Q: How can an antibody grip a loop-rich surface where greasy side chains sit among charges and exposed backbone? The target is a DUF2158 domain-containing protein from Acetobacteraceae, and the binder is an Fv.

Target: MAKHKFAVGDRVALLHNSSNINVRPGVYTIVRAMPVTSQGCQYRAKNTMDNHERVFDEVQLREA

Starting Fv: VH: EVQLLESGPGLVKPSQTLSLTCTVSGGSRSISSYFLSWIRQHPGKGLEWIGYIFGSDNTVYNPSLKSRVAMSVDTSKNQFSLTLSSVTAADTAVYYCARSDPEYLPFDIWGQGTLVTVSS VL: DIQMTQSPSSLSASVGDRVTIACRASQSISIYLNWYQQKPGKAPKLLIYAASNLQSGVPSRFSGSGSGTDFTLTISSVRPEDFATYFCQQTATWLWTFGQGTKVDIK

Modelled complex:
Amino acid sequence: MAKHKFAVGDRVALLHNSSNINVRPGVYTIVRAMPVTSQGCQYRAKNTMDNHERVFDEVQLREA
Amino acid sequence: EVQLLESGPGLVKPSQTLSLTCTVSGGSRSISSYFLSWIRQHPGKGLEWIGYIFGSDNTVYNPSLKSRVAMSVDTSKNQFSLTLSSVTAADTAVYYCARSDPEYLPFDIWGQGTLVTVSS
Amino acid sequence: DIQMTQSPSSLSASVGDRVTIACRASQSISIYLNWYQQKPGKAPKLLIYAASNLQSGVPSRFSGSGSGTDFTLTISSVRPEDFATYFCQQTATWLWTFGQGTKVDIK
């Protein structure tokens, strides 16, 4: 069973990859840890500057 | 106080590889927690962002240069490096290293710059 | 790619003048716009980040405004040390781009 690496309120930095080329780089704050699926851990996170929320895979995130 | 300093040869022959190192002194956080960039400025011209490295191996390069550019980080030495292959006279420029706070991403600290001349 | 266009490319001003420099993005960059000052032979220095936030140690005569595509740097009363080249830069996307620069000279 996969465990969430990040918790609500954590600051994370987004890593560039082919799936997020249209997403603003920088720091996001975890708003919600999504239910674990067979696809792994996902998070709803909010950019600290513009309050837009997006869902990210854990592999795209590093502790900021 | 955090300081960045570029080092490397000032003169490179055409077709060779330009190699530069930026040494970071000061600061309490690992350099891999910042976006670490190289920027160059041709004589009398504006600024051209070359690319960055983040998290020790996550890189983004300017598309106009990406076939010739590589960057790396050595956290044990507090250094990050640029290589630019197959240089021509068009690569003559002042090269700066700079870091970005990951939250807002401005270049808040710059090195002093080092002139690299590509000439026979 | 987001193109950043500054206007004017150069201007002349007297000490005490109000100076304004414009920066336009080819598509919306929200507030993700930074301003730098560069004096001859020196590295650029950050002045303004996120459109309107003054960097620590920068005099209050500098201010930034705008959002979306149109941004302005203002020097309320220019000083001798402000004669320099100014660059805008966007960080809204992964490919960071600078404007071409605006040179501010003594009139």

A: It has to cover nonpolar patches while giving polar groups partners. All structures and effects here come from comparing computed models, not from measurement. Numbering runs sequentially along each chain, with binder residues marked VH or VL.

Q: What does VH P102Q + VH Y104Q do?

A: In CDR-H3, the proline rests on target V27 and shares a backbone hydrogen bond with it, while the tyrosine covers target M49. The variant ranks far worse than the start. No reliable pose emerges; losing both rings may cost packing and loop rigidity.

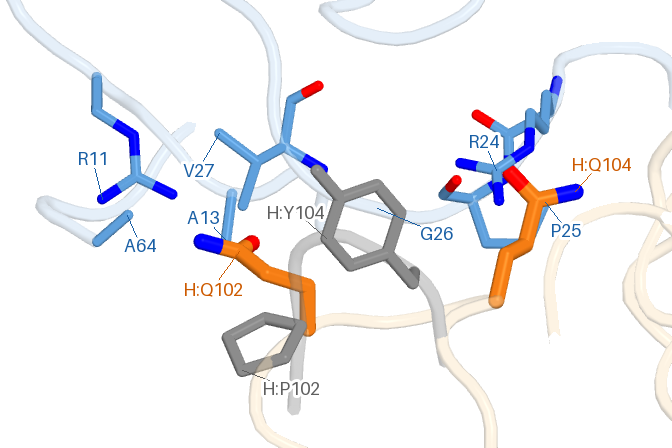
VH P102Q + VH Y104Q overlaid on the earlier pose near target R24 and V27, with old side chains gray, new ones orange and target residues blue. Here and below, any dashes link polar atoms that lie close in one sampled model; the text counts only contacts that most of the models share.

Q: And VH F35Y + VH F54L?

A: VH F35 in CDR-H1 has no lasting contact, and VH F54 in CDR-H2 lies against target A13 and L15. The pair is predicted to be harmless but no improvement, so the start remains the incumbent. The tyrosine hydrogen-bonds to the backbone of target L14 and G26, and the leucine meets target L15 and R62. Gains and losses may cancel.

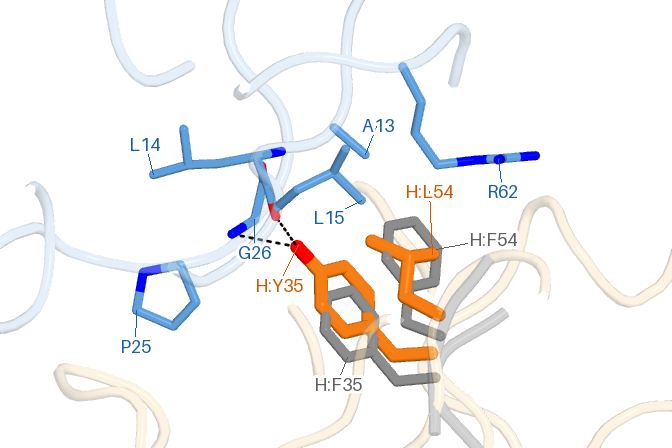
VH F35Y + VH F54L beside target A13, L14, L15, G26 and R62.

Q: What about VH S32L?

A: This CDR-H1 serine makes no consistent contact. The ranking is essentially unchanged. Leucine finds no partner either, which probably explains the indifference.

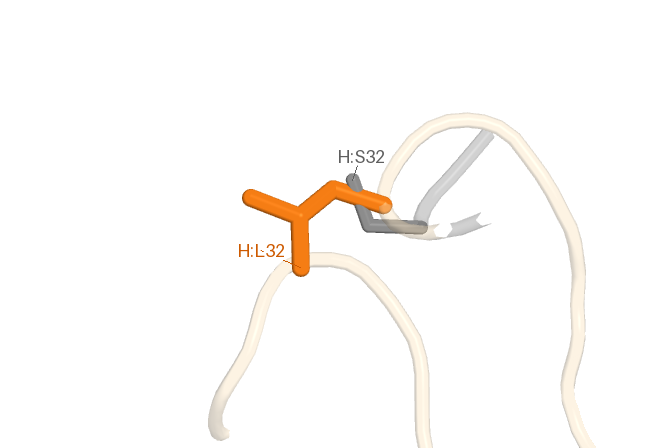
VH S32L, with no target residue close enough to draw.

Q: How does VH L105W + VL T93M fare?

A: The CDR-H3 leucine sits on target P25 and G26, and the CDR-L3 threonine grazes target P25. These swaps are predicted to destabilize the complex severely. The pose becomes uncertain. Tryptophan may be too bulky here, though the methionine could share the blame.

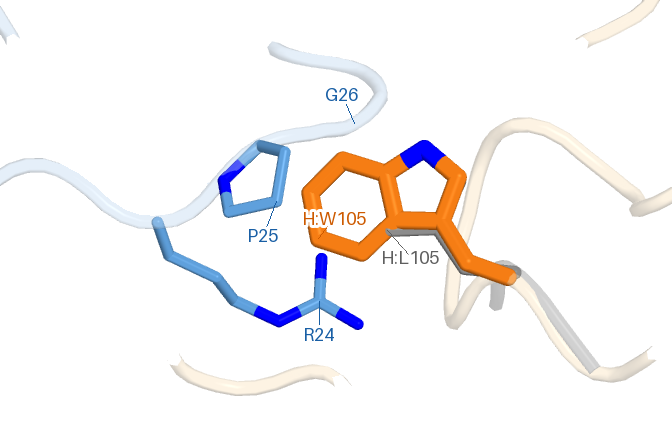
VH L105W overlaid on the earlier pose near target R24, P25 and G26.

Q: What happens with VH P102H alone?

A: This replaces the proline lying against target V27, and is predicted to be very harmful. No dependable pose remains. Both variants lacking this proline fare badly, suggesting that its compact ring fits the valine or shapes the loop.

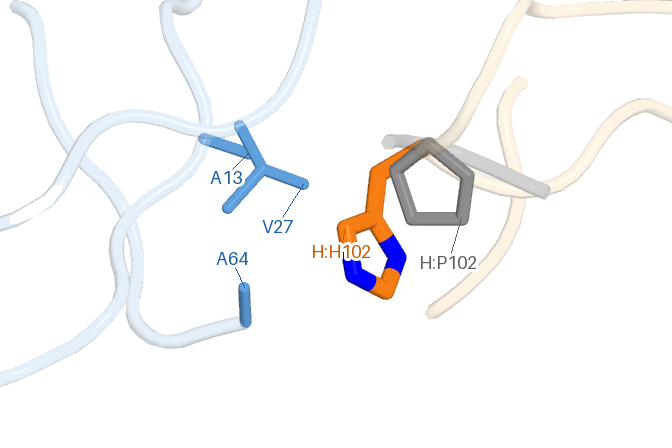
VH P102H near target A13, V27 and A64.

Q: And VH S33G + VH E103I?

A: The CDR-H1 serine has no regular partner, but the CDR-H3 glutamate forms a salt bridge with target R11, hydrogen-bonds to target T48 and touches target V27. The variant ranks worse. Its placement is unresolved. Isoleucine cannot make either polar interaction, a likely cost, although glycine may also loosen its own loop.

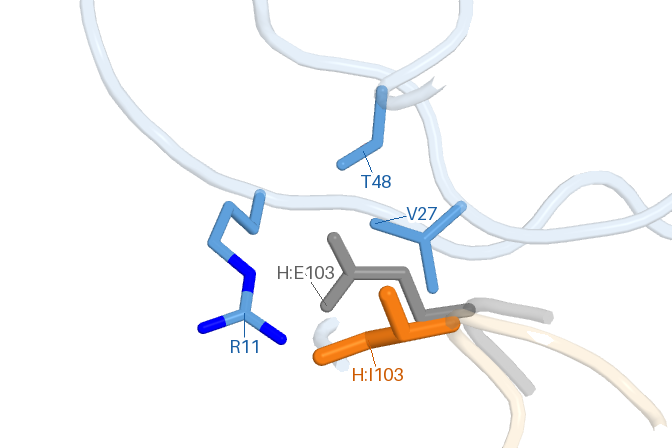
VH E103I near target R11, V27 and T48.

Q: What of VH F54V + VL Y32I?

A: The phenylalanine covers target A13 and L15. The CDR-L1 tyrosine lies against target R24, M49 and D50, hydrogen-bonding to target N47 and D50. Together the swaps are predicted to be strongly harmful. There is no trustworthy pose; perhaps smaller, branched side chains cannot replace the broad aromatic faces.

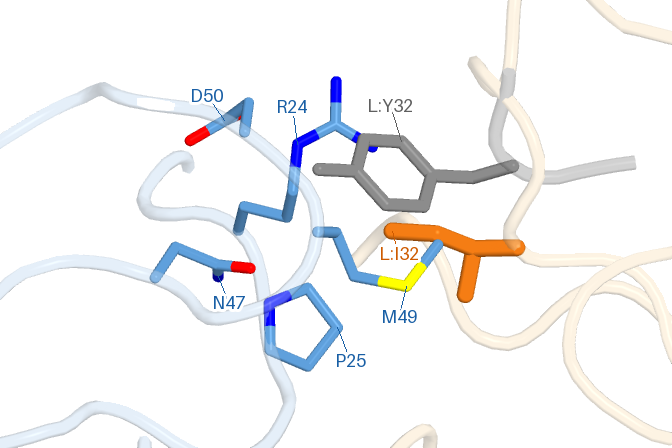
VL Y32I near target R24, N47, M49 and D50.

Q: What about VL Y32F?

A: This removes only the hydroxyl from the tyrosine that bonds to target N47 and D50. It is predicted to stabilize the complex, and the variant becomes the incumbent. The ring still meets target R24, M49 and D50, so the hydroxyl's bonds may not have repaid the cost of shedding water. Elsewhere, the VH S32 backbone gains a bond to target R62, while VH P102 loses its bond to target V27.

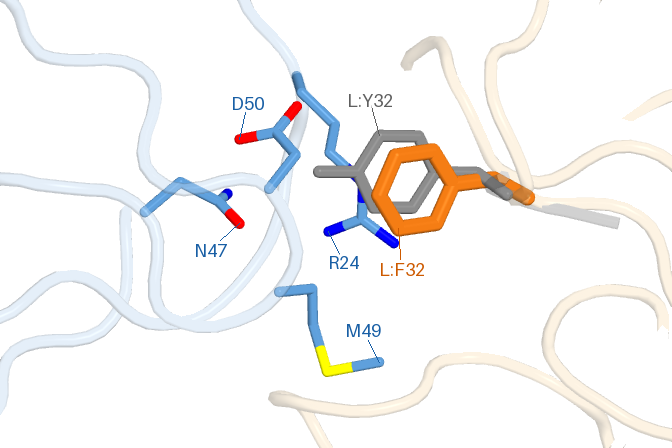
VL Y32F among target R24, N47, M49 and D50.

Q: How does VL A92K compare?

A: The CDR-L3 alanine just brushes target R24 and P25. Lysine ranks worse than the incumbent. It only skims target N22 through P25, plausibly bringing positive charge near target R24 with little in return.

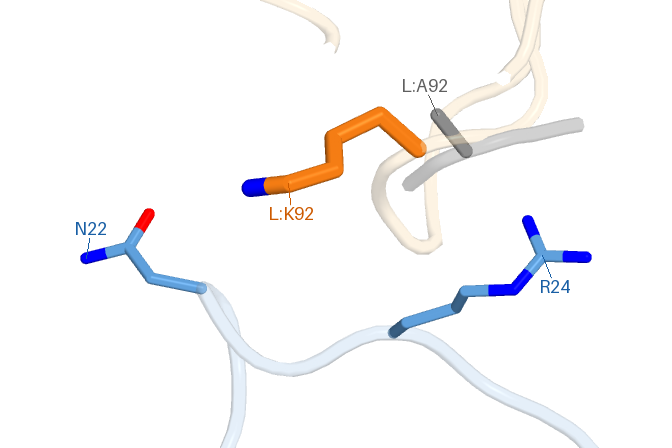
VL A92K beside target N22 and R24.

Q: And VH N58R?

A: This CDR-H2 asparagine touches target L15 and hydrogen-bonds to the backbone of target H16. The swap is predicted to destabilize the complex greatly. Arginine keeps both contacts, and although the bond from VH S32 to target R62 disappears, the contacts do not explain so large a drop.

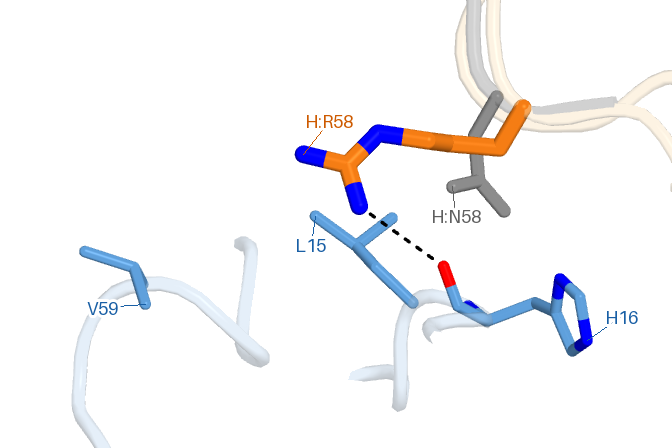
VH N58R near target L15, H16 and V59.

Q: What does VL A92R do?

A: It again replaces the alanine at the edge of target R24 and P25, and is predicted to be harmful. Arginine bonds to the backbone of target N22 but approaches target R54. As with lysine, positive charge seems poorly suited to these surroundings.

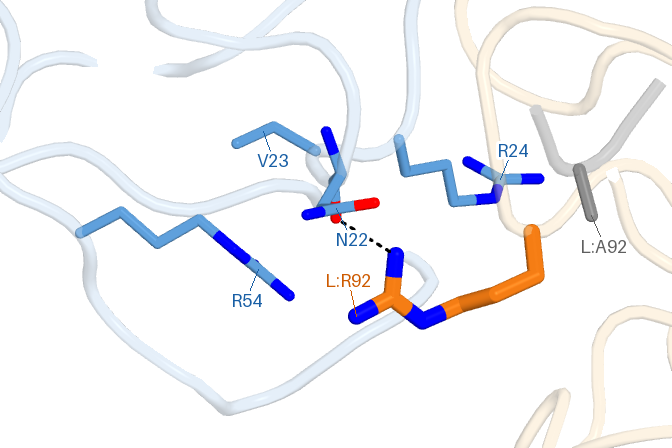
VL A92R near target N22, R24 and R54.

Q: What about VL W94S?

A: The CDR-L3 tryptophan spans target L14, H16, I21 and P25, and bonds to the backbone of target N20 and V23. Serine ranks better and joins VL Y32F in the incumbent. It pairs backbone to backbone with target I21 and keeps a bond to target V23. VH F35 and VH Y52 now reach target P25, suggesting that removing bulk lets neighboring rings settle closer.

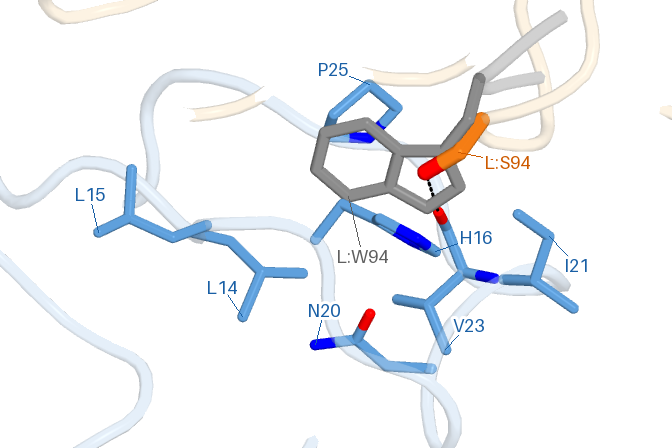
VL W94S among target H16, I21, V23 and P25.

Q: And VH L105H + VL F32V?

A: The leucine now lies on target R24 and P25, and the phenylalanine on target R24, N47, M49 and D50. The variant ranks much worse. Histidine adds hydrogen bonds to target R24 and P25, but valine retains only target R24, and VL S30 and VL I31 lose target D50. Lost CDR-L1 coverage may outweigh the new bonds, though neither swap is isolated.

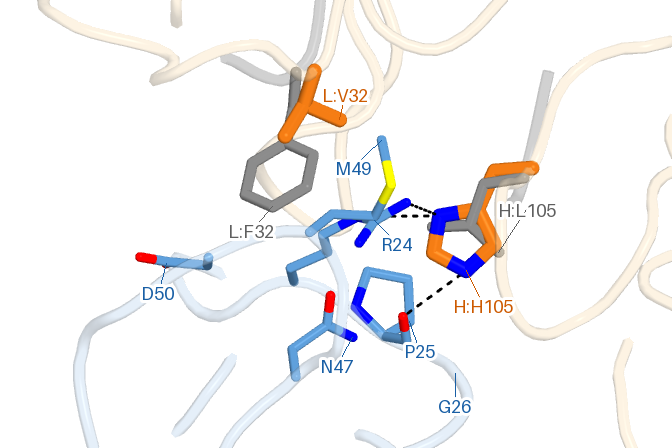
VH L105H + VL F32V near target R24, P25, M49 and D50.

Q: How about VH L105A + VL F32P?

A: The same two residues, both against target R24, are replaced. The predicted harm is large. Alanine hardly reaches that arginine, and proline keeps target R24 and M49 but loses N47 and D50. Shrinking both probably leaves this patch underfilled.

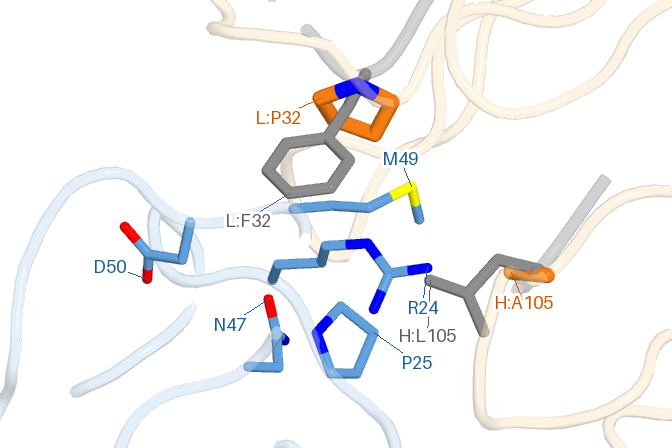
VH L105A + VL F32P near target R24, N47, M49 and D50.

Q: What comes of VH V60A + VH P106A?

A: The CDR-H2 valine touches target H16, while the CDR-H3 proline has no persistent contact. The pair is predicted to be helpful and enters the incumbent. VH A60 still meets target H16, VH A106 has no partner, and VL S94 gains packing and a hydrogen bond with that histidine. Extra room around the histidine or a relaxed CDR-H3 could be responsible.

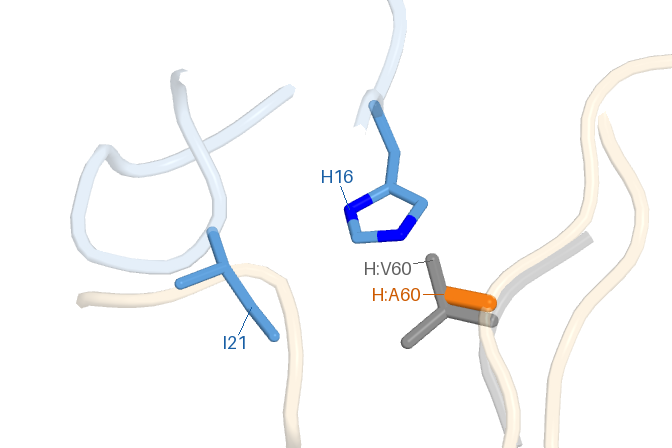
VH V60A near target H16 and I21.

Q: And VL S94W?

A: The serine now hydrogen-bonds to target H16 and the backbone of target I21. Restoring tryptophan ranks worse, so serine stays. The ring touches both residues but loses the histidine bond, and VL L95 loses target I21. Crowding again seems likely.

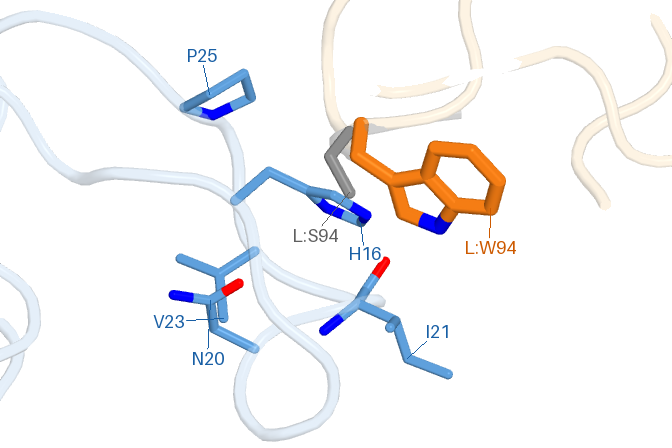
VL S94W among target H16, I21, V23 and P25.

Q: Which design is best overall?

A: The one carrying VH V60A + VH P106A + VL Y32F + VL W94S. It ranks far better than the start, and its interface is predicted with confidence.

Final Fv: VH: EVQLLESGPGLVKPSQTLSLTCTVSGGSRSISSYFLSWIRQHPGKGLEWIGYIFGSDNTAYNPSLKSRVAMSVDTSKNQFSLTLSSVTAADTAVYYCARSDPEYLAFDIWGQGTLVTVSS VL: DIQMTQSPSSLSASVGDRVTIACRASQSISIFLNWYQQKPGKAPKLLIYAASNLQSGVPSRFSGSGSGTDFTLTISSVRPEDFATYFCQQTATSLWTFGQGTKVDIK

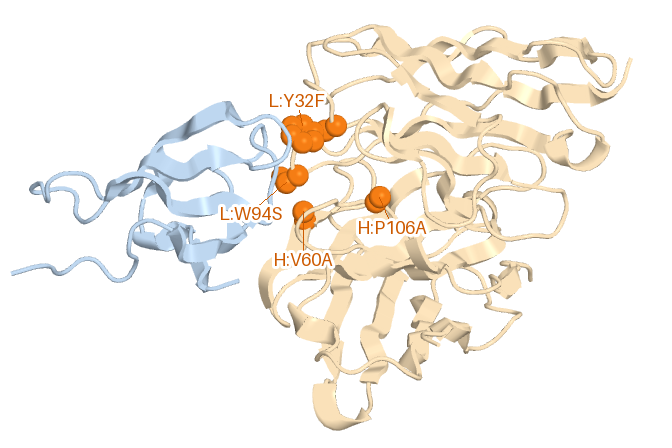
The whole final complex, with the target pale blue, the binder pale orange and side chains that differ from the start as orange spheres.

Q: So what does this target want from a binder?

A: The predictions favor an aromatic ring at VL 32, preferably phenylalanine, across target R24, N47, M49 and D50. At VL 94 they prefer a small polar serine, bonding to target H16 and the backbone of target I21, over tryptophan.

In CDR-H3 they favor VH P102 against target V27. On evidence from paired swaps only, they also favor acidic VH E103 facing target R11, aromatic VH Y104 on target M49, and medium-sized, nonpolar VH L105 on target R24 and P25. Neutral VH N58 suits target L15 and H16, and alanines at VH 60 and VH 106 are favored together.

They disfavor positive charge at VL 92, arginine at VH 58, bulk at VL 94, and combinations that remove the aromatic ring at VL 32 or replace the leucine at VH 105.